# A nanobody on the strand face of a bacterial single-stranded DNA-binding protein

The surface this nanobody covers is built mostly from β-strands and is largely greasy: valines, isoleucines and phenylalanines, with a few charged residues among them. Many of the binder's contacts go to the target's backbone rather than its side chains. The target is a single-stranded DNA-binding protein from Pseudomonadota, and the sequence used here may be one domain of it. Proteins of this family coat exposed single strands of DNA.

Target: MQKNVFIGNLARAVAVTGTGDRAVARFTLIANEYAGKDKETGKTRERSVAIQFTAFRSKAEAIAKNAMRGDQLIVDYRVENNEYEKAGEIVYGYNFILEDFVFGAPGKEKREQFSRAG

Starting nanobody: EVQLVESGGGQVETGGSLRLSCQASGSISSIQAFAWFRQRPGKEREFVATILIKSGSTTYGSSVKGRFTISRDNAKSTVYLQMNSLKPEDTAVYYCYAGRGISRSWGQGTQVTVSS

Here is the predicted structure of the unmutated complex.
């Protein structure tokens, strides 16, 4: 059993390929995480974690239609193995499959859109 | 429509603790996540903590991880934020948040002030 949650900001606009049951969207969320302190200055260090998620069907369409660069998403996801061939060798990778999402805070671009509409 | 009402804010000394509550009402059966956000003076609203309804999974902003805990009661209409080891930089208006896909619902906010 997996329990996977990620919160991050959308790296760029989302394109969807296909429609309906064949719709697919791949998008990257970026999160900053605590990475200790600088020994000499005492300042907090942060590390960015970027994950590319794959969404299907109605969720792919909803994200592509409604998300803007910089928007925060809270996602529930599963990790699947992804084997593929490159240069004659099998590469063992992972896919991060979106199961559900909600928006978090709107990004700057989205907030500007709300201001003009409102 | 979802209505969210925060309570439990106030003034506390550095190192102290507060517990925020958020009462949800209205069309709450479709909520997928509860969260807390905060807005510090002169800053934009920032993520603090979330709990996913279906899985019960939680995650935290890096600045509060290990000090703050989000939880729900069994009735699942009230969300809490336990804030321990408070610091002056935690001074902010704290907002309860409920999300369902692209829909966002916010509370009115409750002030937390941490004095030196």
């Amino acid at each position: 059993m997996q329990k996977n949650v990620f919160i991050g900001n959308l790296a760029r606009a989302v394109a969807v390929t296909g429609t309906g049951d064949r719709a697919v969207a791949r998008f990257t969320l970026i999160a900053n995480e605590y990475a200790g302190k600088d020994k000499e200055t005492g300042k907090t260090r942060e590390r960015s974690v970027a994950i590319q998620f794959t969404a299907f069907r109605s969720k792919a369409e909803a994200i592509a239609k409604n998300a803007m660069r910089g928007d925060q998403l809270i996602v529930d996801y599963r990790v699947e193995n992804n084997e593929y061939e490159k240069a004659g060798e099998i590469v063992y990778g992972y896919n991060f499959i979106l199961e559900d999402f909600v928006f978090g805070a709107p990004g700057k671009e989205k907030r500007e859109q709300f201001s003009r509409a409102g | 429509e979802v209505q969210l009402v925060e309570s439990g804010g106030g003034q506390v000394e550095t190192g102290g603790s507060l517990r925020l509550s958020c009462q949800a009402s209205g069309s709450i059966s479709s909520i997928q996540a509860f969260a807390w956000f905060r807005q510090r003076p002169g800053k934009e609203r920032e993520f603090v903590a979330t709990i996913l309804i279906k899985s019960g999974s939680t995650t935290y902003g890096s600045s509060v991880k290990g000090r703050f805990t989000i939880s729900r009661d069994n009735a699942k209409s009230t969300v809490y934020l336990q804030m321990n080891s408070l610091k002056p930089e935690d001074t902010a208006v704290y907002y309860c948040y409920a999300g369902r896909g692209i829909s966002r619902s916010w509370g009115q906010g409750t002030q937390v002030t941490v004095s030196s």

Residues are numbered sequentially along each chain, so the nanobody numbers are not those of a standard antibody scheme.

The structures and outcomes below are all computed by a structure prediction model, and no experiment has tested them.

In the starting model, the binder's CDR2 lies over the target's V5, I74 and D76, with L52 touching V5 and D76. CDR3 follows the target strand around F101 and F103: binder I102 packs against N66, F101 and F103, while Y97, G101 and R104 hydrogen-bond to the target's backbone. From CDR1, Q32 and A33 reach target V102. The framework contributes too, with F37 on G104 and A105, F47 on I7, S62 on E33, and a salt bridge from E44 to R111.

Each trial makes one edit to the incumbent, the best design so far.

## 1. T50→M

T50 sits in CDR2, where its small side chain packs against target I74. The edit puts a longer, more flexible, nonpolar side chain there.

The edit is predicted to weaken binding, so the starting design remains the incumbent. M50 keeps I74 and adds I7, but nearby S57 and T59 lose their packing on V5, and Q32 loses its hydrogen bond to the backbone of F101. Perhaps the bulkier side chain disturbs its neighbors more than its own new contact repays.

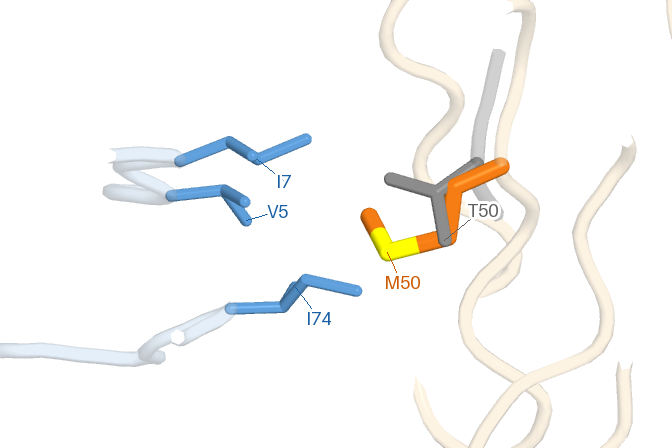
Close-up of T50→M, with the old side chain in gray, the new one in orange, and target residues V5, I7 and I74 in blue. In every panel, a dashed line is a polar contact in that particular model; the discussion ignores those that don't recur across predictions.

## 2. R104→Y

R104, in CDR3, packs on target F103 and P106 and hydrogen-bonds to the backbone of G104. Tyrosine exchanges its positive charge for an aromatic ring.

Binding is predicted to weaken, and the incumbent stays. Y104 still packs on F103, but the P106 contact and the hydrogen bond to G104 are gone, as is Q32's bond to F101. A likely reading is that the ring replaces only part of what the long, polar-tipped arginine does.

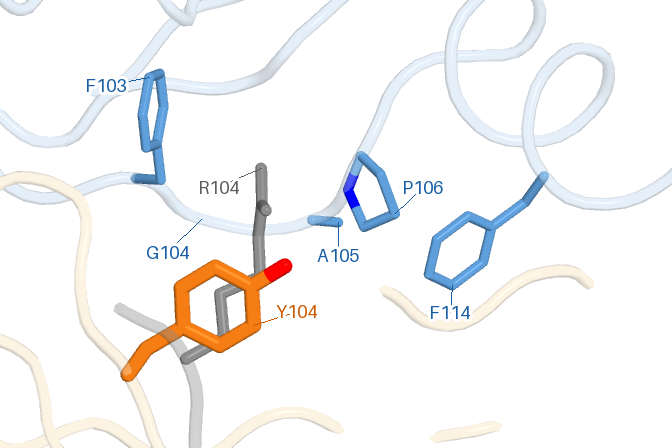
Close-up of R104→Y, with target residues F103, G104, A105, P106 and F114.

## 3. S57→R

S57, in CDR2, packs on target V5 through a small, polar side chain. Arginine is far larger and carries a positive charge.

The model predicts weaker binding, and the starting design is kept. This happens even though R57 touches K3, N4 and V5 and hydrogen-bonds to the backbone of K3. Elsewhere, Q32 loses its bond to F101 and R104 its packing on P106. One plausible cost is charge, since arginine is brought up against K3, which is also positive.

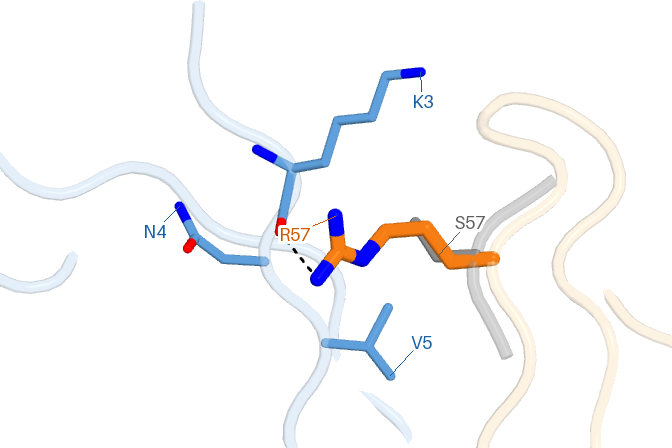
Close-up of S57→R, with target residues K3, N4 and V5.

## 4. G101→D

G101 lies in CDR3 and pairs with target F103, backbone to backbone. The edit adds a short, negatively charged side chain.

This too is predicted to weaken binding, leaving the incumbent unchanged. D101 makes only slight contact with F101, V102 and F103, and the backbone pairing with F103 is no longer seen. S57 also loses V5. A charged group facing a mostly nonpolar stretch may be part of the cost.

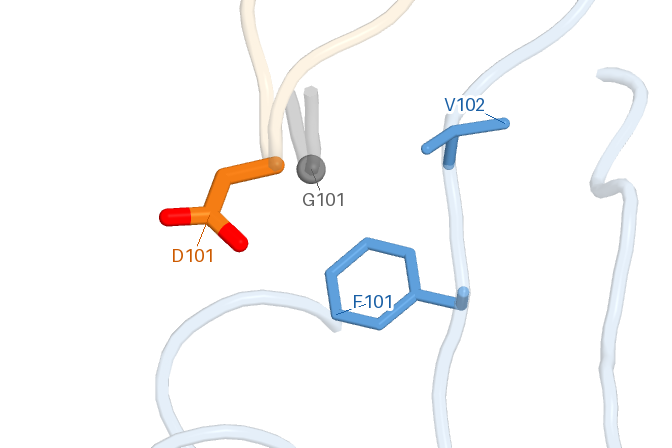
Close-up of G101→D, with target residues F101 and V102.

## 5. S57→G

The edit returns to S57 and its packing on V5, this time removing the side chain altogether.

Here the edit is predicted to strengthen binding, and the design with G57 becomes the incumbent. The contacts do not show why: G57 only grazes V5, so less is touched than before. One possibility is that serine's polar hydroxyl gained little beside a valine.

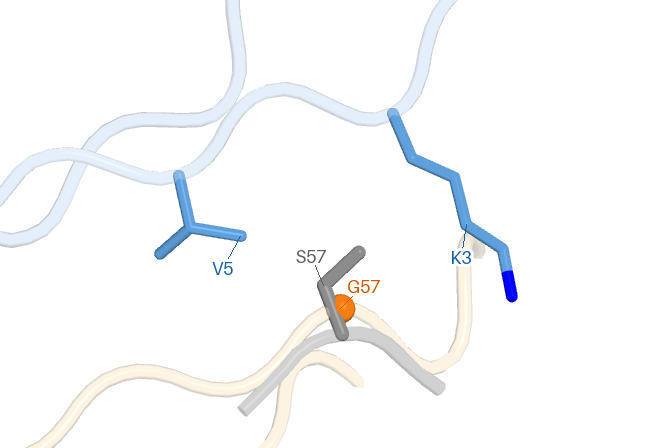
Close-up of S57→G, with target residues K3 and V5.

## 6. S55→Y

Working now from the G57 design, this edit changes S55, a CDR2 residue in only marginal contact with target K3 and D76. Tyrosine offers a large aromatic side chain in its place.

Binding is predicted to weaken, so the G57 design stays. Y55 packs on D76, and its backbone hydrogen-bonds to K3, yet Q32 loses its bond to F101 and R104 its packing on P106. The local gains do not account for the result; the losses elsewhere may.

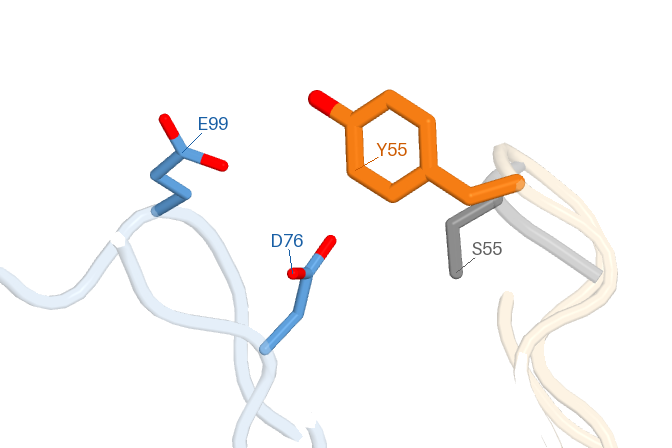
Close-up of S55→Y, with target residues D76 and E99.

## 7. R104→F

R104 still packs on F103 and P106 and bonds to the backbone of G104. Phenylalanine is aromatic like the tyrosine tried earlier, but has no hydroxyl.

The edit is predicted to weaken binding by a large margin, and the incumbent holds. F104 makes no lasting contact with the target, and Q32's bond to F101 disappears as well. Losing both the packing and the hydrogen bond at this position is a sufficient, if inferred, explanation.

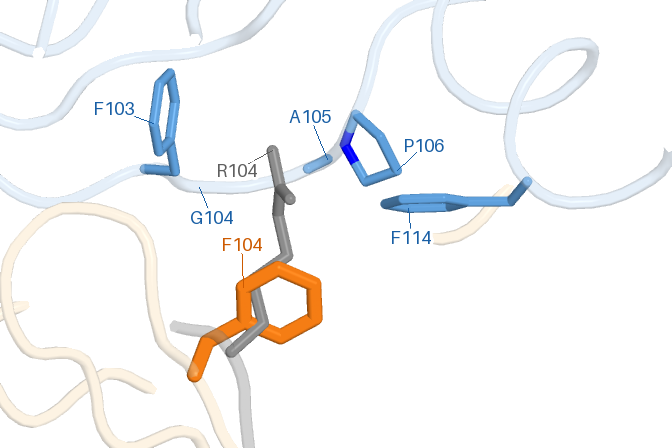
Close-up of R104→F, with target residues F103, G104, A105, P106 and F114.

## 8. R104→K

The same arginine, with the same contacts, is exchanged for lysine, which keeps the positive charge but ends in a smaller group.

Again the predicted loss of binding is large, and the G57 design is retained. K104 still hydrogen-bonds to the backbone of G104 but no longer packs on F103 or P106, and Q32 loses both F101 and V102. Positive charge alone, it seems, does not stand in for arginine's broader contact.

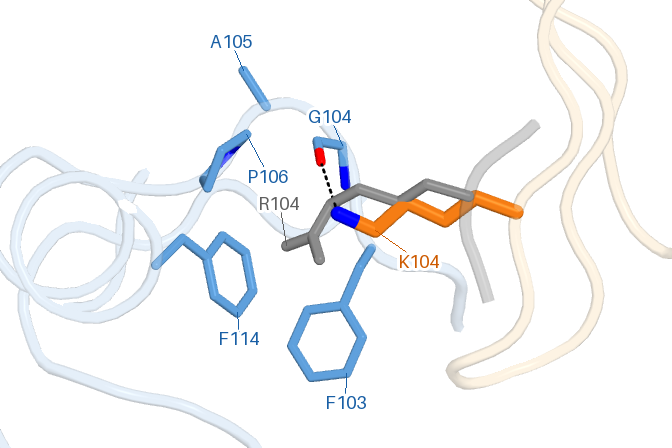
Close-up of R104→K, with target residues F103, G104, A105, P106 and F114.

## 9. L52→K

L52, in CDR2, packs on target V5 and D76. Lysine is of comparable length but charged at its tip.

The model predicts much weaker binding, so the edit is not carried forward. It also gives no reliable placement for K52, so new contacts cannot be described. Although D76 is acidic and might have welcomed a positive charge, the likelier story is the cost of placing that charge among nonpolar residues.

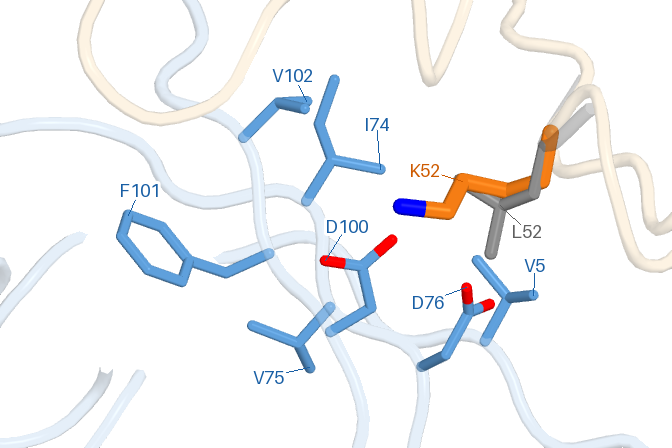
Close-up of L52→K, with target residues V5, I74, V75, D76, D100, F101 and V102.

## 10. G99→R

G99 is a CDR3 glycine that comes only lightly against target V102. Arginine adds both considerable bulk and a positive charge.

This edit is predicted to weaken binding greatly, and the incumbent stands. The model does not place the new side chain with confidence, so there are no contacts to interpret. A position with no side chain may simply lack room for one this large.

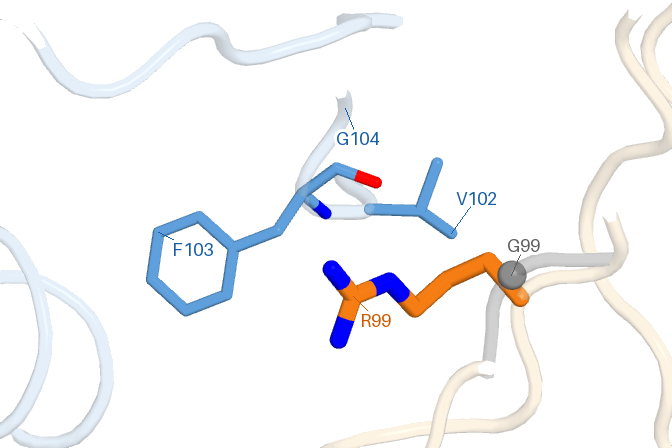
Close-up of G99→R, with the variant laid onto the earlier design's pose and target residues V102, F103 and G104.

## 11. G99→D

The same glycine, lightly touching V102, now receives a shorter side chain of opposite charge.

Predicted binding again falls steeply, and the G57 design remains. As with arginine, the position of D99 is too uncertain to read. Both replacements add bulk and charge beside a valine, so the pair cannot say which matters more.

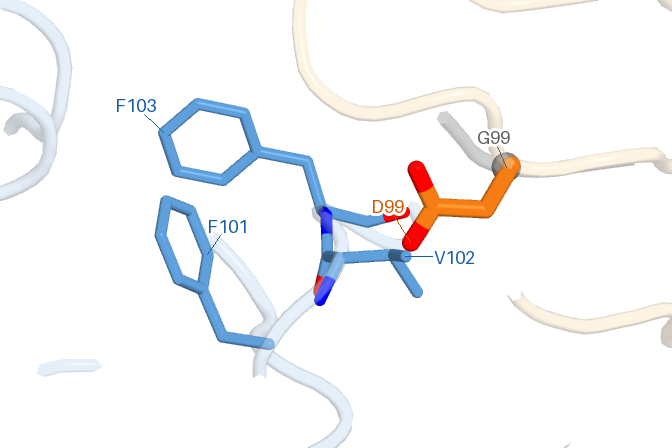
Close-up of G99→D, with the variant laid onto the earlier design's pose and target residues F101, V102 and F103.

## 12. L52→N

At L52, which packs on V5 and D76, the edit brings in asparagine: shorter, polar and uncharged.

The change is predicted to weaken binding strongly, and the incumbent is unchanged. N52 packs on D76 and gains a hydrogen bond to it, but contact with V5 is lost. The new polar contact apparently does not make up for the leucine's greasy one.

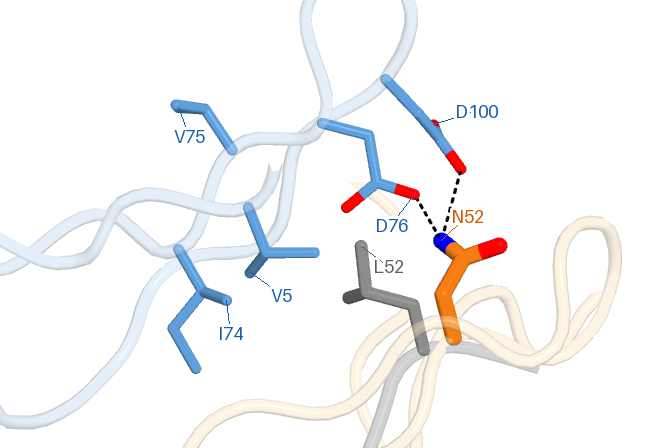
Close-up of L52→N, with target residues V5, I74, V75, D76 and D100.

## 13. G101→N

G101 pairs with the backbone of F103. Asparagine is close in size to the aspartate tried here before, but neutral.

Predicted binding is about the same, so the incumbent is kept. N101 retains the backbone pairing with F103, packs on F101 and hydrogen-bonds to that residue's backbone, while Q32 gives up its own bond there. The gain and the loss may roughly cancel. Aspartate, tried in the starting design, kept no such pairing.

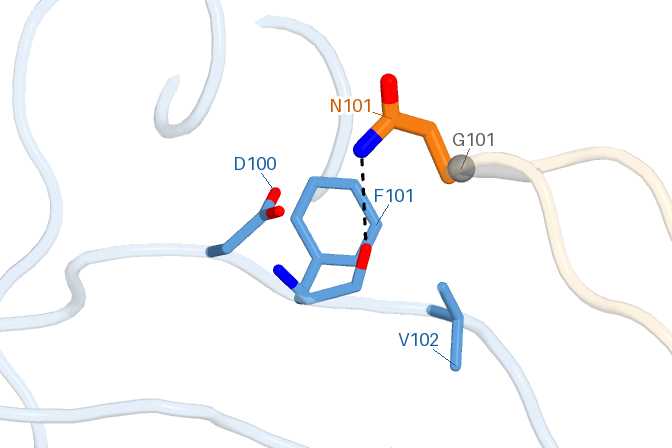
Close-up of G101→N, with target residues D100, F101 and V102.

## 14. G57→A

G57, the glycine carried in the incumbent, only grazes V5. Alanine adds a single methyl group.

The edit is predicted to strengthen binding, and the A57 design becomes the new incumbent. A57 packs on K3 and V5, though Q32 loses its bond to F101. A small nonpolar group probably suits the valine without demanding much space.

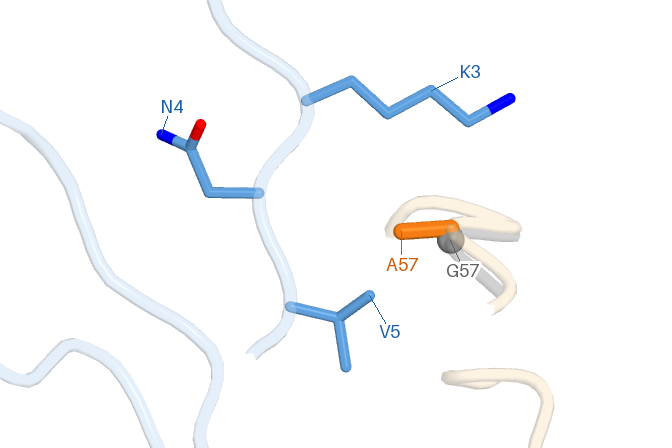
Close-up of G57→A, with target residues K3, N4 and V5.

## 15. L52→Y

Now in the A57 design, L52 still packs on V5 and D76. Tyrosine is larger and aromatic, with a hydroxyl.

A large loss of binding is predicted, and the A57 design stays. Yet Y52 touches V5, I74, V75, D76 and D100 and hydrogen-bonds to the backbone of I74 and V102, while S55 gains a bond to D76. The contacts do not explain this outcome; at most, they warn that a longer contact list need not mean a better predicted fit.

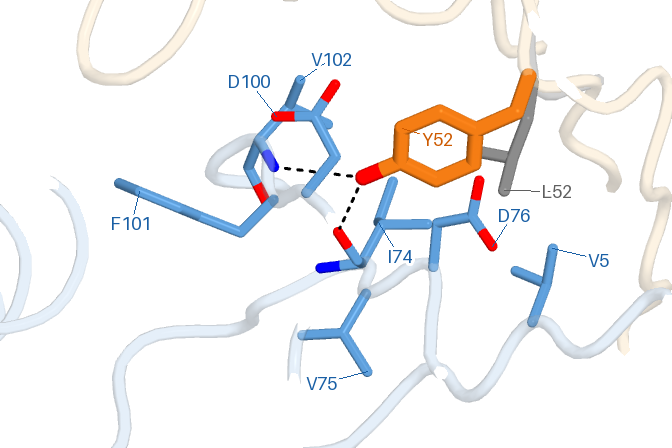
Close-up of L52→Y, with target residues V5, I74, V75, D76, D100, F101 and V102.

## 16. A57→M

A57 packs on K3 and V5. Methionine stays nonpolar but is much longer.

The edit is predicted to weaken binding, so alanine remains. M57 packs on K3 and N4 but gives up V5, even as Q32 regains its bond to the backbone of F101. Size looks like the issue, since methionine shares alanine's nonpolar character.

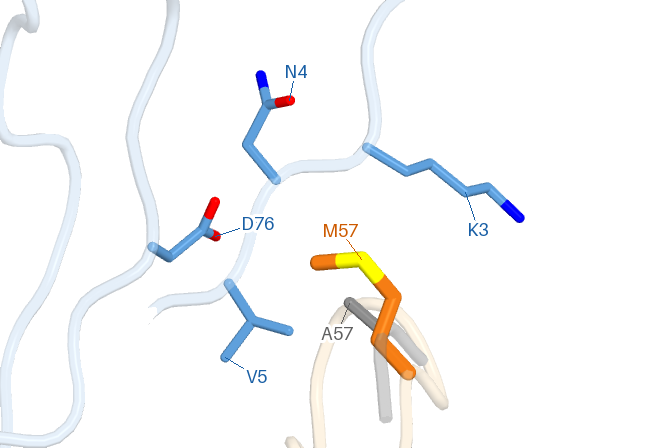
Close-up of A57→M, with target residues K3, N4, V5 and D76.

## 17. Y97→D

Y97, in CDR3, hydrogen-bonds to the backbone of target F103. Aspartate replaces its large aromatic side chain with a short, negatively charged one.

Binding is predicted to weaken by a wide margin, and the incumbent is retained. D97 has no dependable position in the model. The likely cost is the loss of tyrosine's reach and ring, with a charge added in their place.

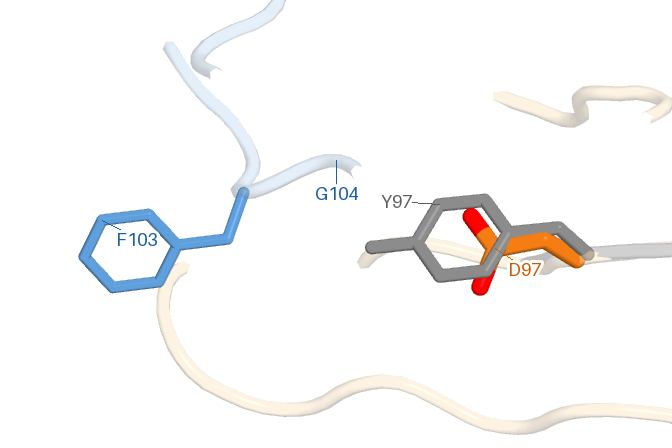
Close-up of Y97→D, with the variant laid onto the earlier design's pose and target residues F103 and G104.

## 18. T59→I

T59, in CDR2, packs on V5. Isoleucine has a similar branched shape but is wholly nonpolar and slightly larger.

The edit is predicted to weaken binding sharply and is not kept. I59 holds V5 and adds I7, but L52 loses D76 and A57 loses K3. Disturbed neighbors may contribute, though these contact changes look small beside the size of the effect.

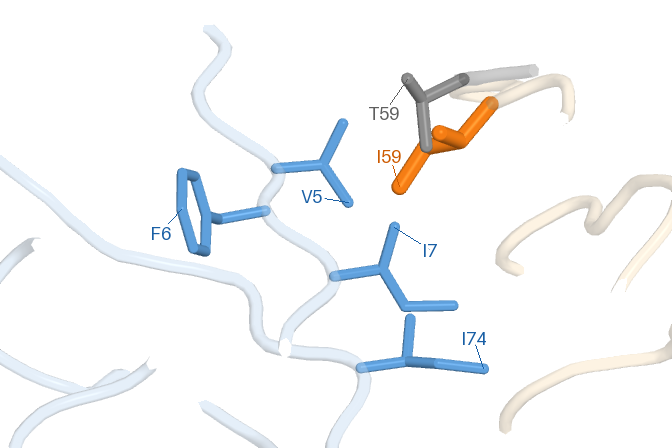
Close-up of T59→I, with target residues V5, F6, I7 and I74.

## The final design

The best design is the incumbent from trial 14. It differs from the start at one position, where S57 has become A57 by way of glycine, and its predicted binding is far stronger than the starting design's.

Final nanobody: EVQLVESGGGQVETGGSLRLSCQASGSISSIQAFAWFRQRPGKEREFVATILIKSGATTYGSSVKGRFTISRDNAKSTVYLQMNSLKPEDTAVYYCYAGRGISRSWGQGTQVTVSS

The model is confident of this interface. A57 packs on K3 and V5, and the main CDR3 contacts are those of the start. Q32 now hydrogen-bonds to D100, and S62 adds a bond to the backbone of Y34.

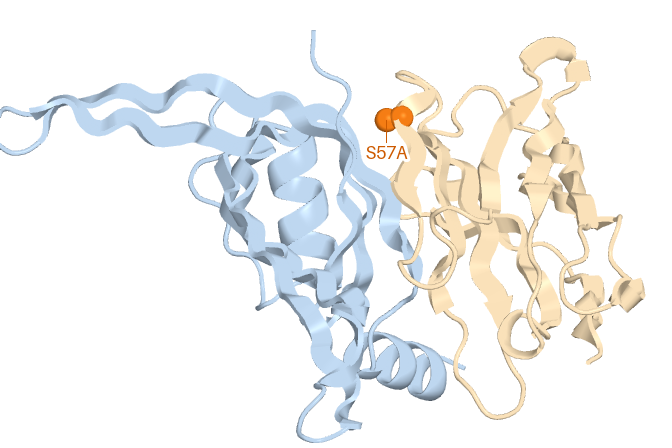
The whole final complex, with the target in pale blue, the binder in pale orange, and the side chain that differs from the start as orange spheres.

## What this target wants from a binder

Near target V5 and K3, the predictions favor a very small side chain at binder position 57: alanine over glycine, and glycine over serine. Arginine and methionine both fare worse than the residues they replace, so reaching for more contact there does not pay.

At position 52, the predictions favor leucine, a mid-sized nonpolar side chain against V5 and D76. Lysine, asparagine and tyrosine all cost heavily, the last despite many new contacts. The neighboring threonines at 50 and 59 also do better than the larger nonpolar residues tried, and S55 does better than tyrosine.

In CDR3, the target strand from F101 to P106 favors arginine at 104, which combines packing on F103 and P106 with a hydrogen bond to G104's backbone. Tyrosine, phenylalanine and lysine each lose some or all of that. Y97 is best left aromatic as far as its one replacement shows, and G99 is best left as glycine, though only charged residues were tried there. Position 101 tolerates neutral asparagine but not aspartate, with the caution that the two were tried in different incumbents.

The contacts of A33, F37, E44, F47, S62 and I102 were never tested by an edit, so their importance is only suggested by the model. Nor is Q32's bond to F101 a dependable guide: it disappears in several weaker variants, but also in the edit that produced the final design. What the predictions favor overall is a snug, mostly nonpolar CDR2 and a CDR3 that bonds to the strand's backbone, and they count against added bulk or charge where the fit is already close.